Variants of a helical minibinder against ribonuclease VapC

The starting design was a 69-residue minibinder that laid two helices against ribonuclease VapC from Actinomycetes. All structures and binding changes described here were computed, not measured.

Target sequence: MIYLDTAALVKLIRHEAESAALVDWLDERQGTVLVTSTLAEVEVSRALLRSDPGLLTDVPAVMARVAKYEIDDVVRRTAAAYPSPDLRSLDAIHLATAHAVFGRQLTSFVTYDKRLLAVAEALGLPTDSPGAAGPATP

Starting design: NPLEGVDEEDLRRYLMERYGGEIAEAFEAFDERMAAAESEEEIAHAMRFFETLMNHMIEQAAAYLKANR

Folding the sequences together gives this model.
């Protein structure tokens, strides 16, 4: 399973620098189920309303491709318990959903937030940011 | 109804062809979580995990079959 956070989902609707790479990376992984939090249904629409309200009509089709997990008692308790004071509440919900719900079945946690990537990696989650600018690799 | 007008046998065949690996993983994870569950909350969590994934895969398979008739 591949977890997509809100920024990743917005890149599938709004064309951004990383969007083509993200689409290609997902196309190479078509057999894998895409997952997110029900929080993303709110966040994606709020983000597009602010930047590109004409794209709101594209939201249902993209969100329909992704399994959406409820913010249940396990997610809320896990999110509240992360020790890092720098972890924002909404990011904690995404992280808890990816880690506590999907856990070992997760093949990637996809986000473009460097702080969230660092916390996810410290928890031992596999992470990706397709098309993100970074150090040159051999 | 996302399943309306979808042939049940075609749905099973496509679901297993496209999602067979993910279904097997979902069942394995469900069984592991149920075996480890010590509370009603943990049982409900395991069930929600399984239902979320299975319902999504079934809906995706049904949508594909409707679009390709």
């Amino acid at each position: 399973m591949i977890y997509l956070d809100t920024a990743a989902l917005v890149k599938l609707i709004r064309h951004e620098a990383e969007s083509a790479a993200l689409v290609d990376w997902l196309d190479e992984r078509q057999g894998t189920v895409l997952v997110t939090s029900t929080l993303a249904e709110v966040e994606v629409s709020r983000a597009l309303l602010r930047s590109d309200p004409g794209l709101l009509t594209d939201v249902p089709a993209v969100m329909a491709r992704v399994a959406k997990y409820e913010i249940d008692d396990v997610v809320r308790r896990t999110a509240a318990a992360y020790p890092s004071p720098d972890l924002r509440s909404l990011d904690a919900i995404h992280l808890a959903t990816a880690h506590a719900v999907f856990g070992r079945q997760l093949t990637s946690f996809v986000t473009y937030d460097k702080r969230l990537l660092a916390v996810a990696e410290a928890l031992g989650l596999p992470t990706d940011s397709p098309g993100a600018a970074g150090p040159a690799t051999p | 109804n996302p399943l309306e007008g979808v042939d049940e046998e075609d749905l099973r065949r496509y679901l297993m062809e496209r999602y067979g690996g993910e279904i097997a993983e979902a069942f394995e994870a469900f069984d592991e979580r149920m075996a480890a569950a010590e509370s009603e909350e943990e049982i409900a969590h395991a069930m929600r995990f399984f239902e979320t994934l299975m319902n999504h895969m079934i809906e995706q398979a049904a949508a594909y079959l409707k679009a390709n008739r």

Binder helix 1 ran from the target segment Q30 to V33 across to target V101, R104 and Q105. Helix 2 covered the target's strand residues M1, A67 and Y69 and the nearby hydrophobic pair V101 and F102, while its charged side chains met target D72, D73 and R77. Each design was made from the best one so far, the incumbent, and compared with it. Mutations always refer to the binder.

(1) A29G ranked far below the starting design. The alanine in helix 1 had rested against target Q105, and with glycine there the binder could not be placed reliably. Glycine removes a methyl group and tends to loosen helices, which may have mattered in this particular background, although no contacts were available to confirm it.

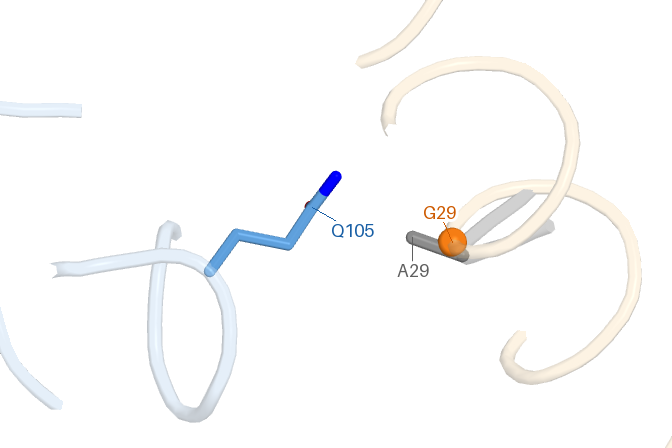
A29G beside target Q105, with the old side chain in gray, the new residue in orange and the target in blue. In every panel, a dashed line is a polar contact in that particular model; some don't hold up in repeat predictions, and the text doesn't count them.

(2) R18S was predicted to bind more weakly. The arginine in helix 1 had hydrogen-bonded to the backbone of target Q30, whereas serine made no consistent contact. Serine was probably too short to reach this loop.

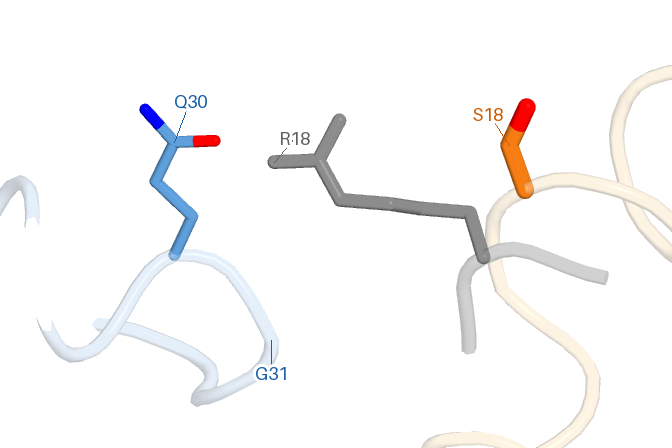
R18S with target Q30 and G31.

(3) A29Y/R33N was predicted to be severely damaging. Binder A29 had lain against target Q105, and R33 had hydrogen-bonded to both Q105 and the backbone of target V101. No dependable binding mode emerged for the variant. Crowding by tyrosine and the shorter reach of asparagine were both plausible causes, and could not be separated.

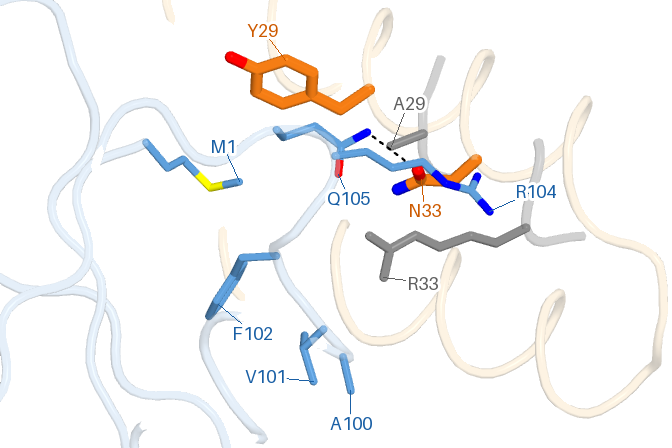
A29Y/R33N with nearby target residues, including V101, F102 and Q105.

(4) E41K ranked about level with the starting design and was not retained. In helix 2, the glutamate had formed a salt bridge with target R77 while lying near the like charge of target D73. Lysine paired with D73 instead, and binder E22 gained contact with target T32. With both charges on offer, exchanging one partner for the other apparently brought little net benefit.

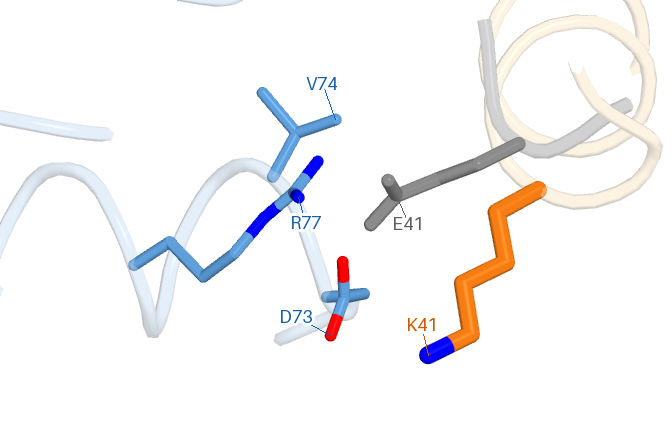
E41K with target D73, V74 and R77.

(5) L53V was predicted to bind more tightly and became the incumbent. Leucine in helix 2 had contacted target M1 and F102, and valine kept only M1. The gains lay in helix 1, where Y19 reached target G31 and E22 both packed against target M1 and hydrogen-bonded to its backbone. The smaller side chain may have let the neighboring helix settle more closely.

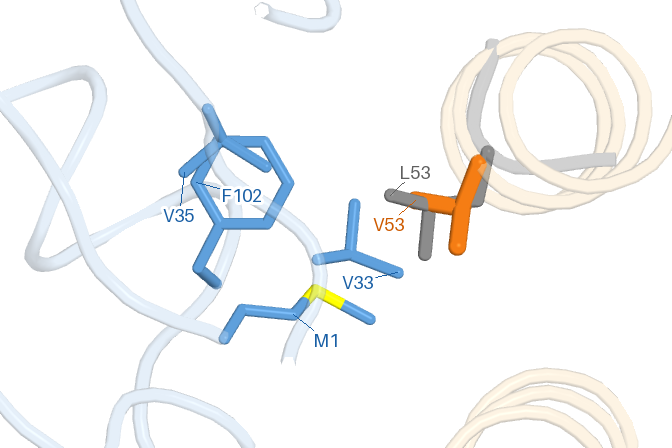
L53V with target M1, V33, V35 and F102.

(6) H56W ranked much lower than the new incumbent. Histidine in helix 2 had lain along target R65, V66 and A67. Tryptophan preserved its hydrogen bond to the R65 backbone but extended to target T32 and V33. Despite new packing elsewhere, binder R18 and E22 lost their backbone bonds to target Q30 and M1, and Y19 left target V33. The larger ring seemed to displace helix 1.

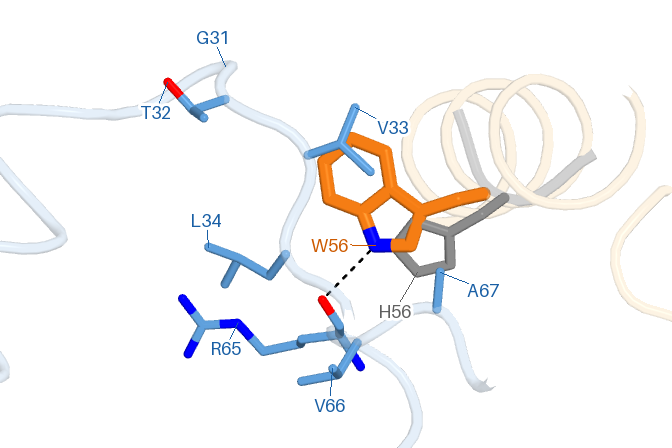
H56W between target segments G31 to L34 and R65 to A67.

(7) R33V/V53T was predicted to weaken binding greatly, and its position on the target was uncertain. Valine could not reproduce the arginine's hydrogen bonds to target V101 and Q105, and threonine introduced a hydroxyl where binder V53 had met the nonpolar target M1. Either change, or both, could have been responsible.

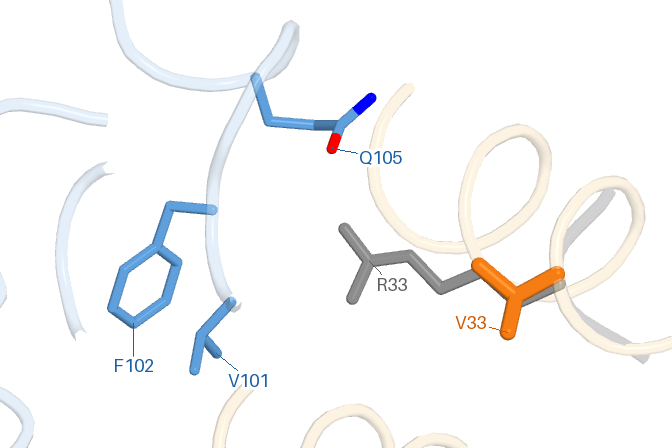
R33V laid onto the earlier design's pose, with target V101, F102 and Q105.

(8) R48A was predicted to be strongly damaging. From helix 2, arginine had packed against target Y69 and D72 and formed salt bridges with E70 and D72. Alanine only grazed Y69, and binder Y19 and E22 also lost contacts, although E22 gained one with target G31. This aromatic and acidic patch appeared to suit a long side chain with a positive tip.

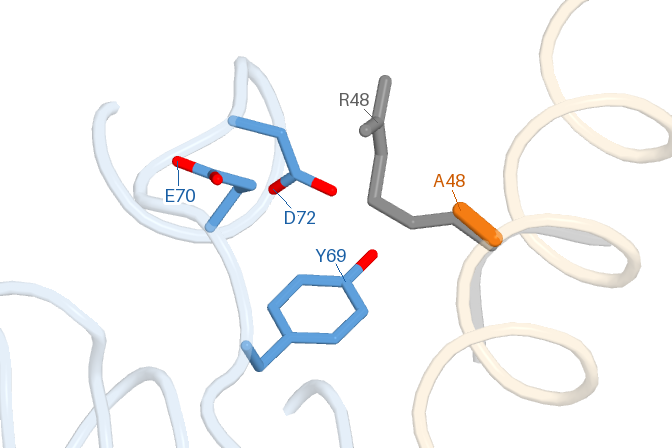
R48A with target Y69, E70 and D72.

(9) M34L was predicted to be tolerated, leaving the incumbent in place. Neither methionine nor leucine at this helix 1 position engaged the target consistently, so a conservative hydrophobic exchange presumably had little to disturb.

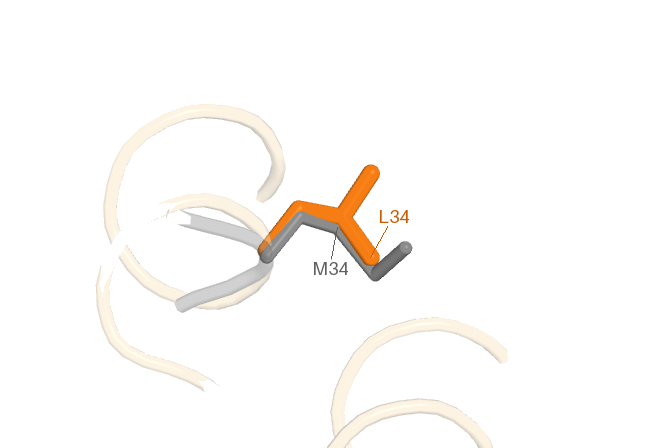
M34L, with no target residue near enough to be drawn.

(10) E22Y ranked lower. The glutamate in helix 1 had contacted target M1, T32 and V33 and hydrogen-bonded to the M1 backbone. Tyrosine left M1 to lie along target G31 to V33, bonding to the T32 backbone. Binder R18 lost its bond to target Q30, and Y19 its packing on G31 and V33, suggesting that the ring took up space at its neighbors' expense.

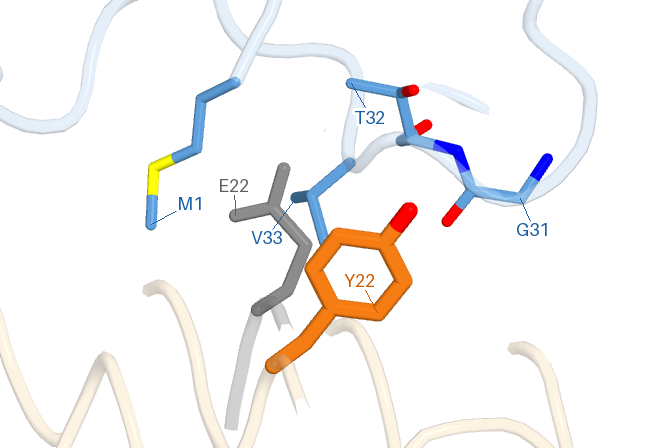
E22Y with target M1, G31, T32 and V33.

(11) A29G/H56F left the ranking essentially unchanged and was not carried forward. Glycine kept only marginal contact with target Q105. Phenylalanine lost the histidine's hydrogen bond but still covered target R65 to A67 and added V33. Binder R33 gained a bond to the target F102 backbone, while Y19 left target G31. Because A29G alone had fared so poorly in design 1, either H56F or the intervening L53V may have offset its cost.

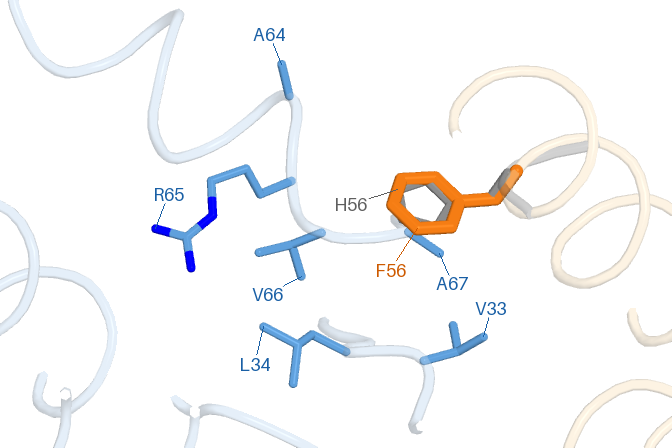
H56F with target V33, L34 and A64 to A67.

(12) R48H fell far below the incumbent in rank. Arginine had engaged target Y69, E70 and D72, but the histidine variant yielded no trustworthy complex. Histidine is shorter and mostly uncharged at neutral pH, so this result, like that of R48A, pointed to a need for reach and positive charge.

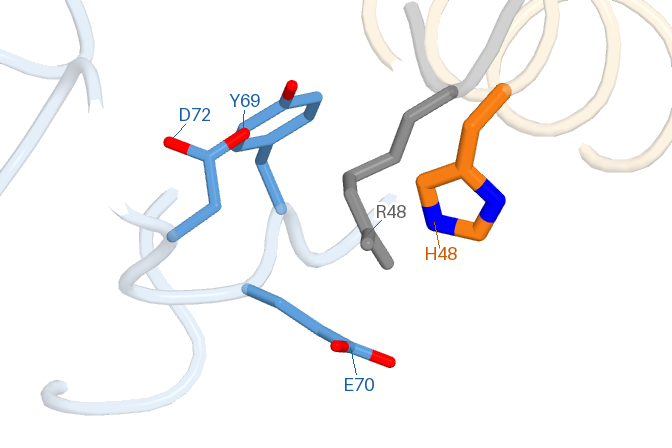
R48H laid onto the earlier design's pose, with target Y69, E70 and D72.

(13) A26V was predicted to be advantageous and joined L53V in the incumbent. Alanine in helix 1 had made no stable contact with the target. Valine brushed target M1, and binder V53 gained packing against target V33. The added bulk may have filled out the hydrophobic surface around M1, although the direct contact was slight.

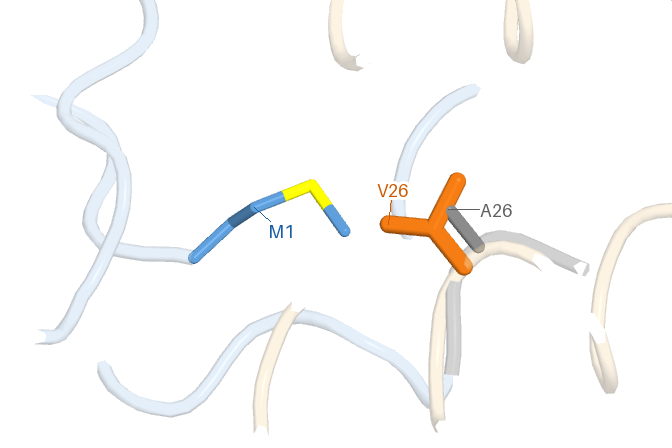
A26V beside target M1.

(14) E22I/E41H ranked on a par with the incumbent and was not kept. Isoleucine gave up the glutamate's backbone hydrogen bonds to target M1 and V33 and its contact with T32, yet still packed against M1 and V33. Histidine lost both the salt bridge to target R77 and the repulsion from D73, which it scarcely touched. Nonpolar packing may have sufficed at position 22, though the two mutations could also have offset each other.

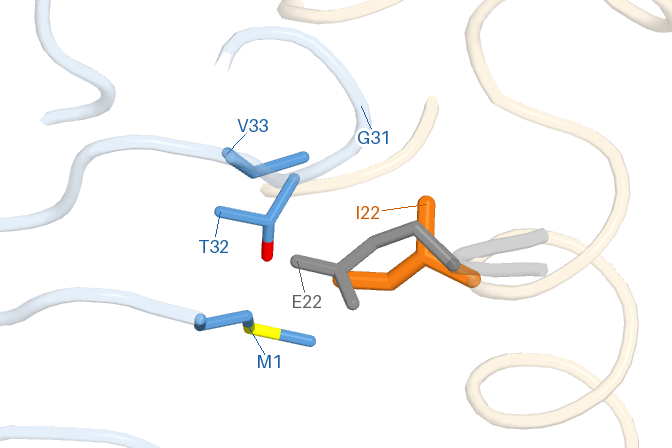
E22I with target M1, G31, T32 and V33.

(15) D31R was predicted to bind far more weakly. Aspartate in helix 1 had no lasting contact with the target. Arginine formed a hydrogen bond to the backbone of target A100, while binder E22 lost one to the backbone of target V33. This exchange did not explain so large a drop.

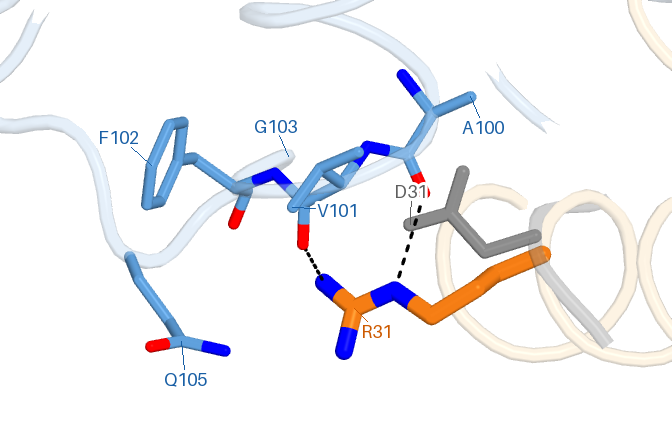
D31R with target A100 to G103 and Q105, the old binder laid onto the new pose.

(16) E41K/F49K was predicted to be highly damaging, and no reliable placement was found. Binder E41 had paired with target R77, and F49 in helix 2 had packed against target M1 and F102. Since E41K alone had been tolerated in an earlier background, the likelier cause was F49K, which put a charge against a hydrophobic patch.

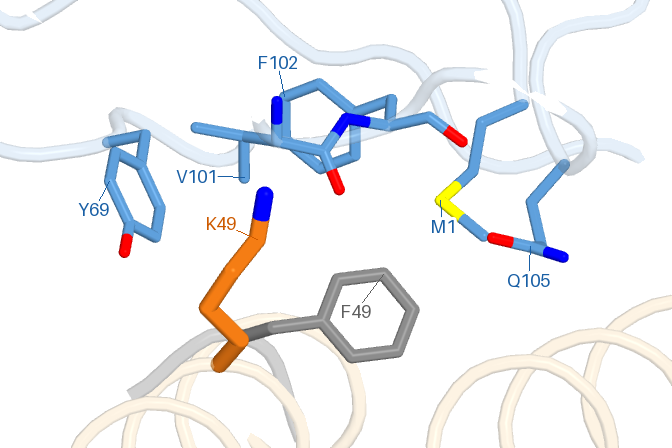
F49K laid onto the earlier design's pose, with target M1, Y69, V101, F102 and Q105.

(17) E25A/M47R ranked higher, and both mutations were carried forward. Glutamate in helix 1 had only skimmed target Q105, and alanine made no regular contact. Neither residue at position 47 in helix 2 engaged the target consistently. The contacts therefore did not account for the gain, and neither mutation could be credited alone.

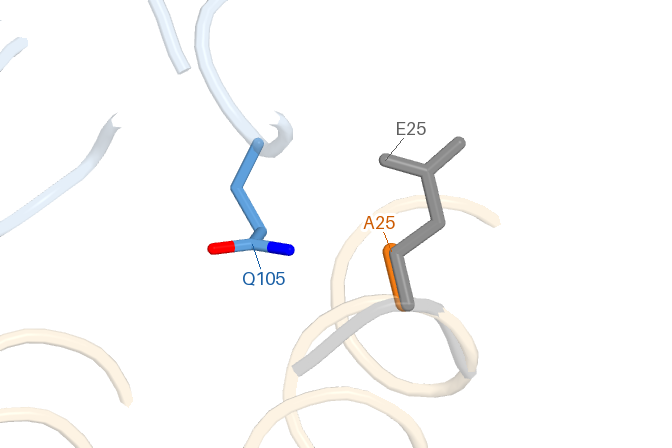
E25A beside target Q105.

(18) R18S/E22N ranked much lower. Serine lost the bond to target Q30 and only brushed G31. Asparagine bonded to the backbone of target G31 in place of M1 and V33, and kept its packing only on V33. Binder Y19 and V53 also lost contacts. R18S had been unfavorable alone, and shortening both side chains probably loosened this end of the interface further.

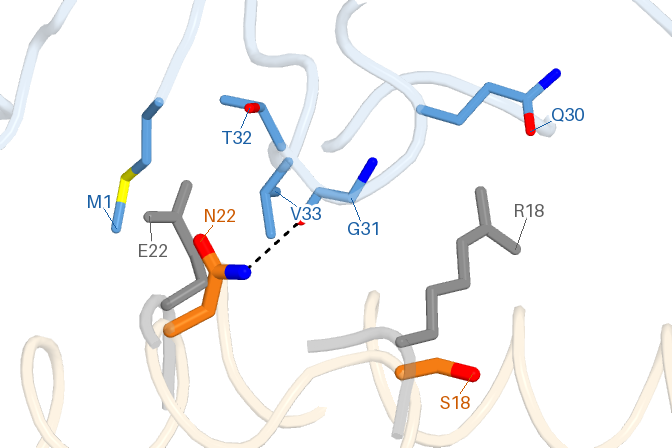
R18S/E22N with target M1 and Q30 to V33.

(19) F49W was predicted to bind more weakly than the incumbent. Tryptophan retained the phenylalanine's packing against target M1, V101 and F102 and added Q105, so no lost contact explained the result. The larger ring may simply have fitted this patch less comfortably.

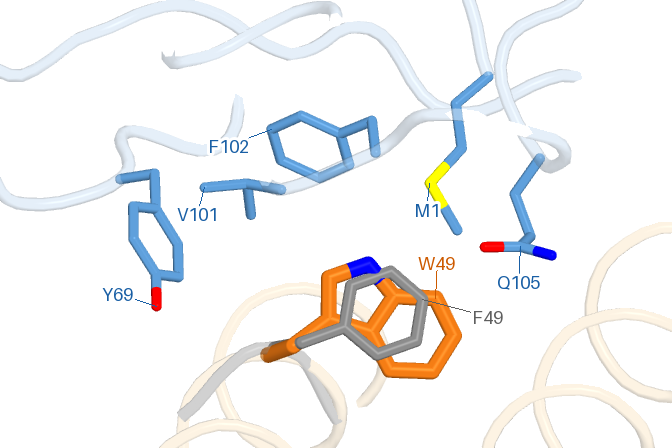
F49W with target M1, Y69, V101, F102 and Q105.

The best design overall was design 17, which carried E25A/A26V/M47R/L53V. It ranked far above the starting design, and its interface was predicted with confidence.

Final design: NPLEGVDEEDLRRYLMERYGGEIAAVFEAFDERMAAAESEEEIAHARRFFETVMNHMIEQAAAYLKANR

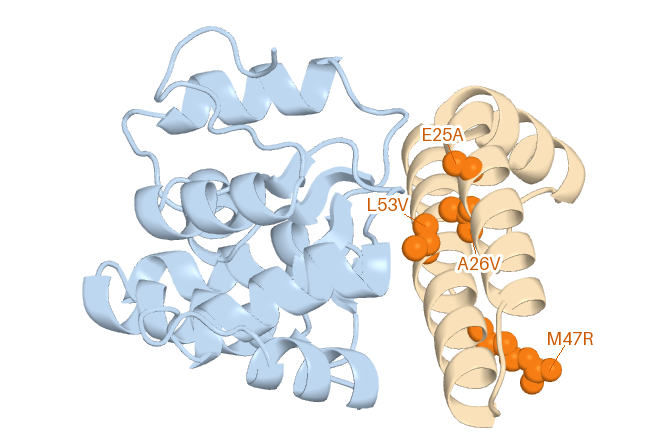
The final complex, with the target in pale blue, the binder in pale orange and side chains that differ from the start as orange spheres.

The predictions favored a closely fitted hydrophobic center over target M1, V33, V101 and F102. On the binder, this meant phenylalanine at position 49, valine over leucine at 53 and valine over alanine at 26. Around that center they favored long polar side chains: R48 against target Y69, E70 and D72, and R18 reaching the target Q30 backbone. Binder R33, bonded to target V101 and Q105, probably belonged with them, though it was never changed alone. Binder E22 and H56 bonded to the target backbone, but isoleucine and phenylalanine, respectively, were tolerated in double mutants, and position 41 accepted either charge. A25 and R47 were favored as a pair without steady target contacts. Binder Y19, E32, H45, T52, M57 and Q60 completed the final interface but were not varied.

The predictions disfavored larger rings at binder positions 22, 49 and 56, shorter side chains at 18 and 48, arginine at 31 and, most likely, a charge at 49. Alanine was the safest choice at 29. Overall, they favored side chains that left helix 1 seated on target M1 and Q30 to V33 over those that gained contacts at its expense.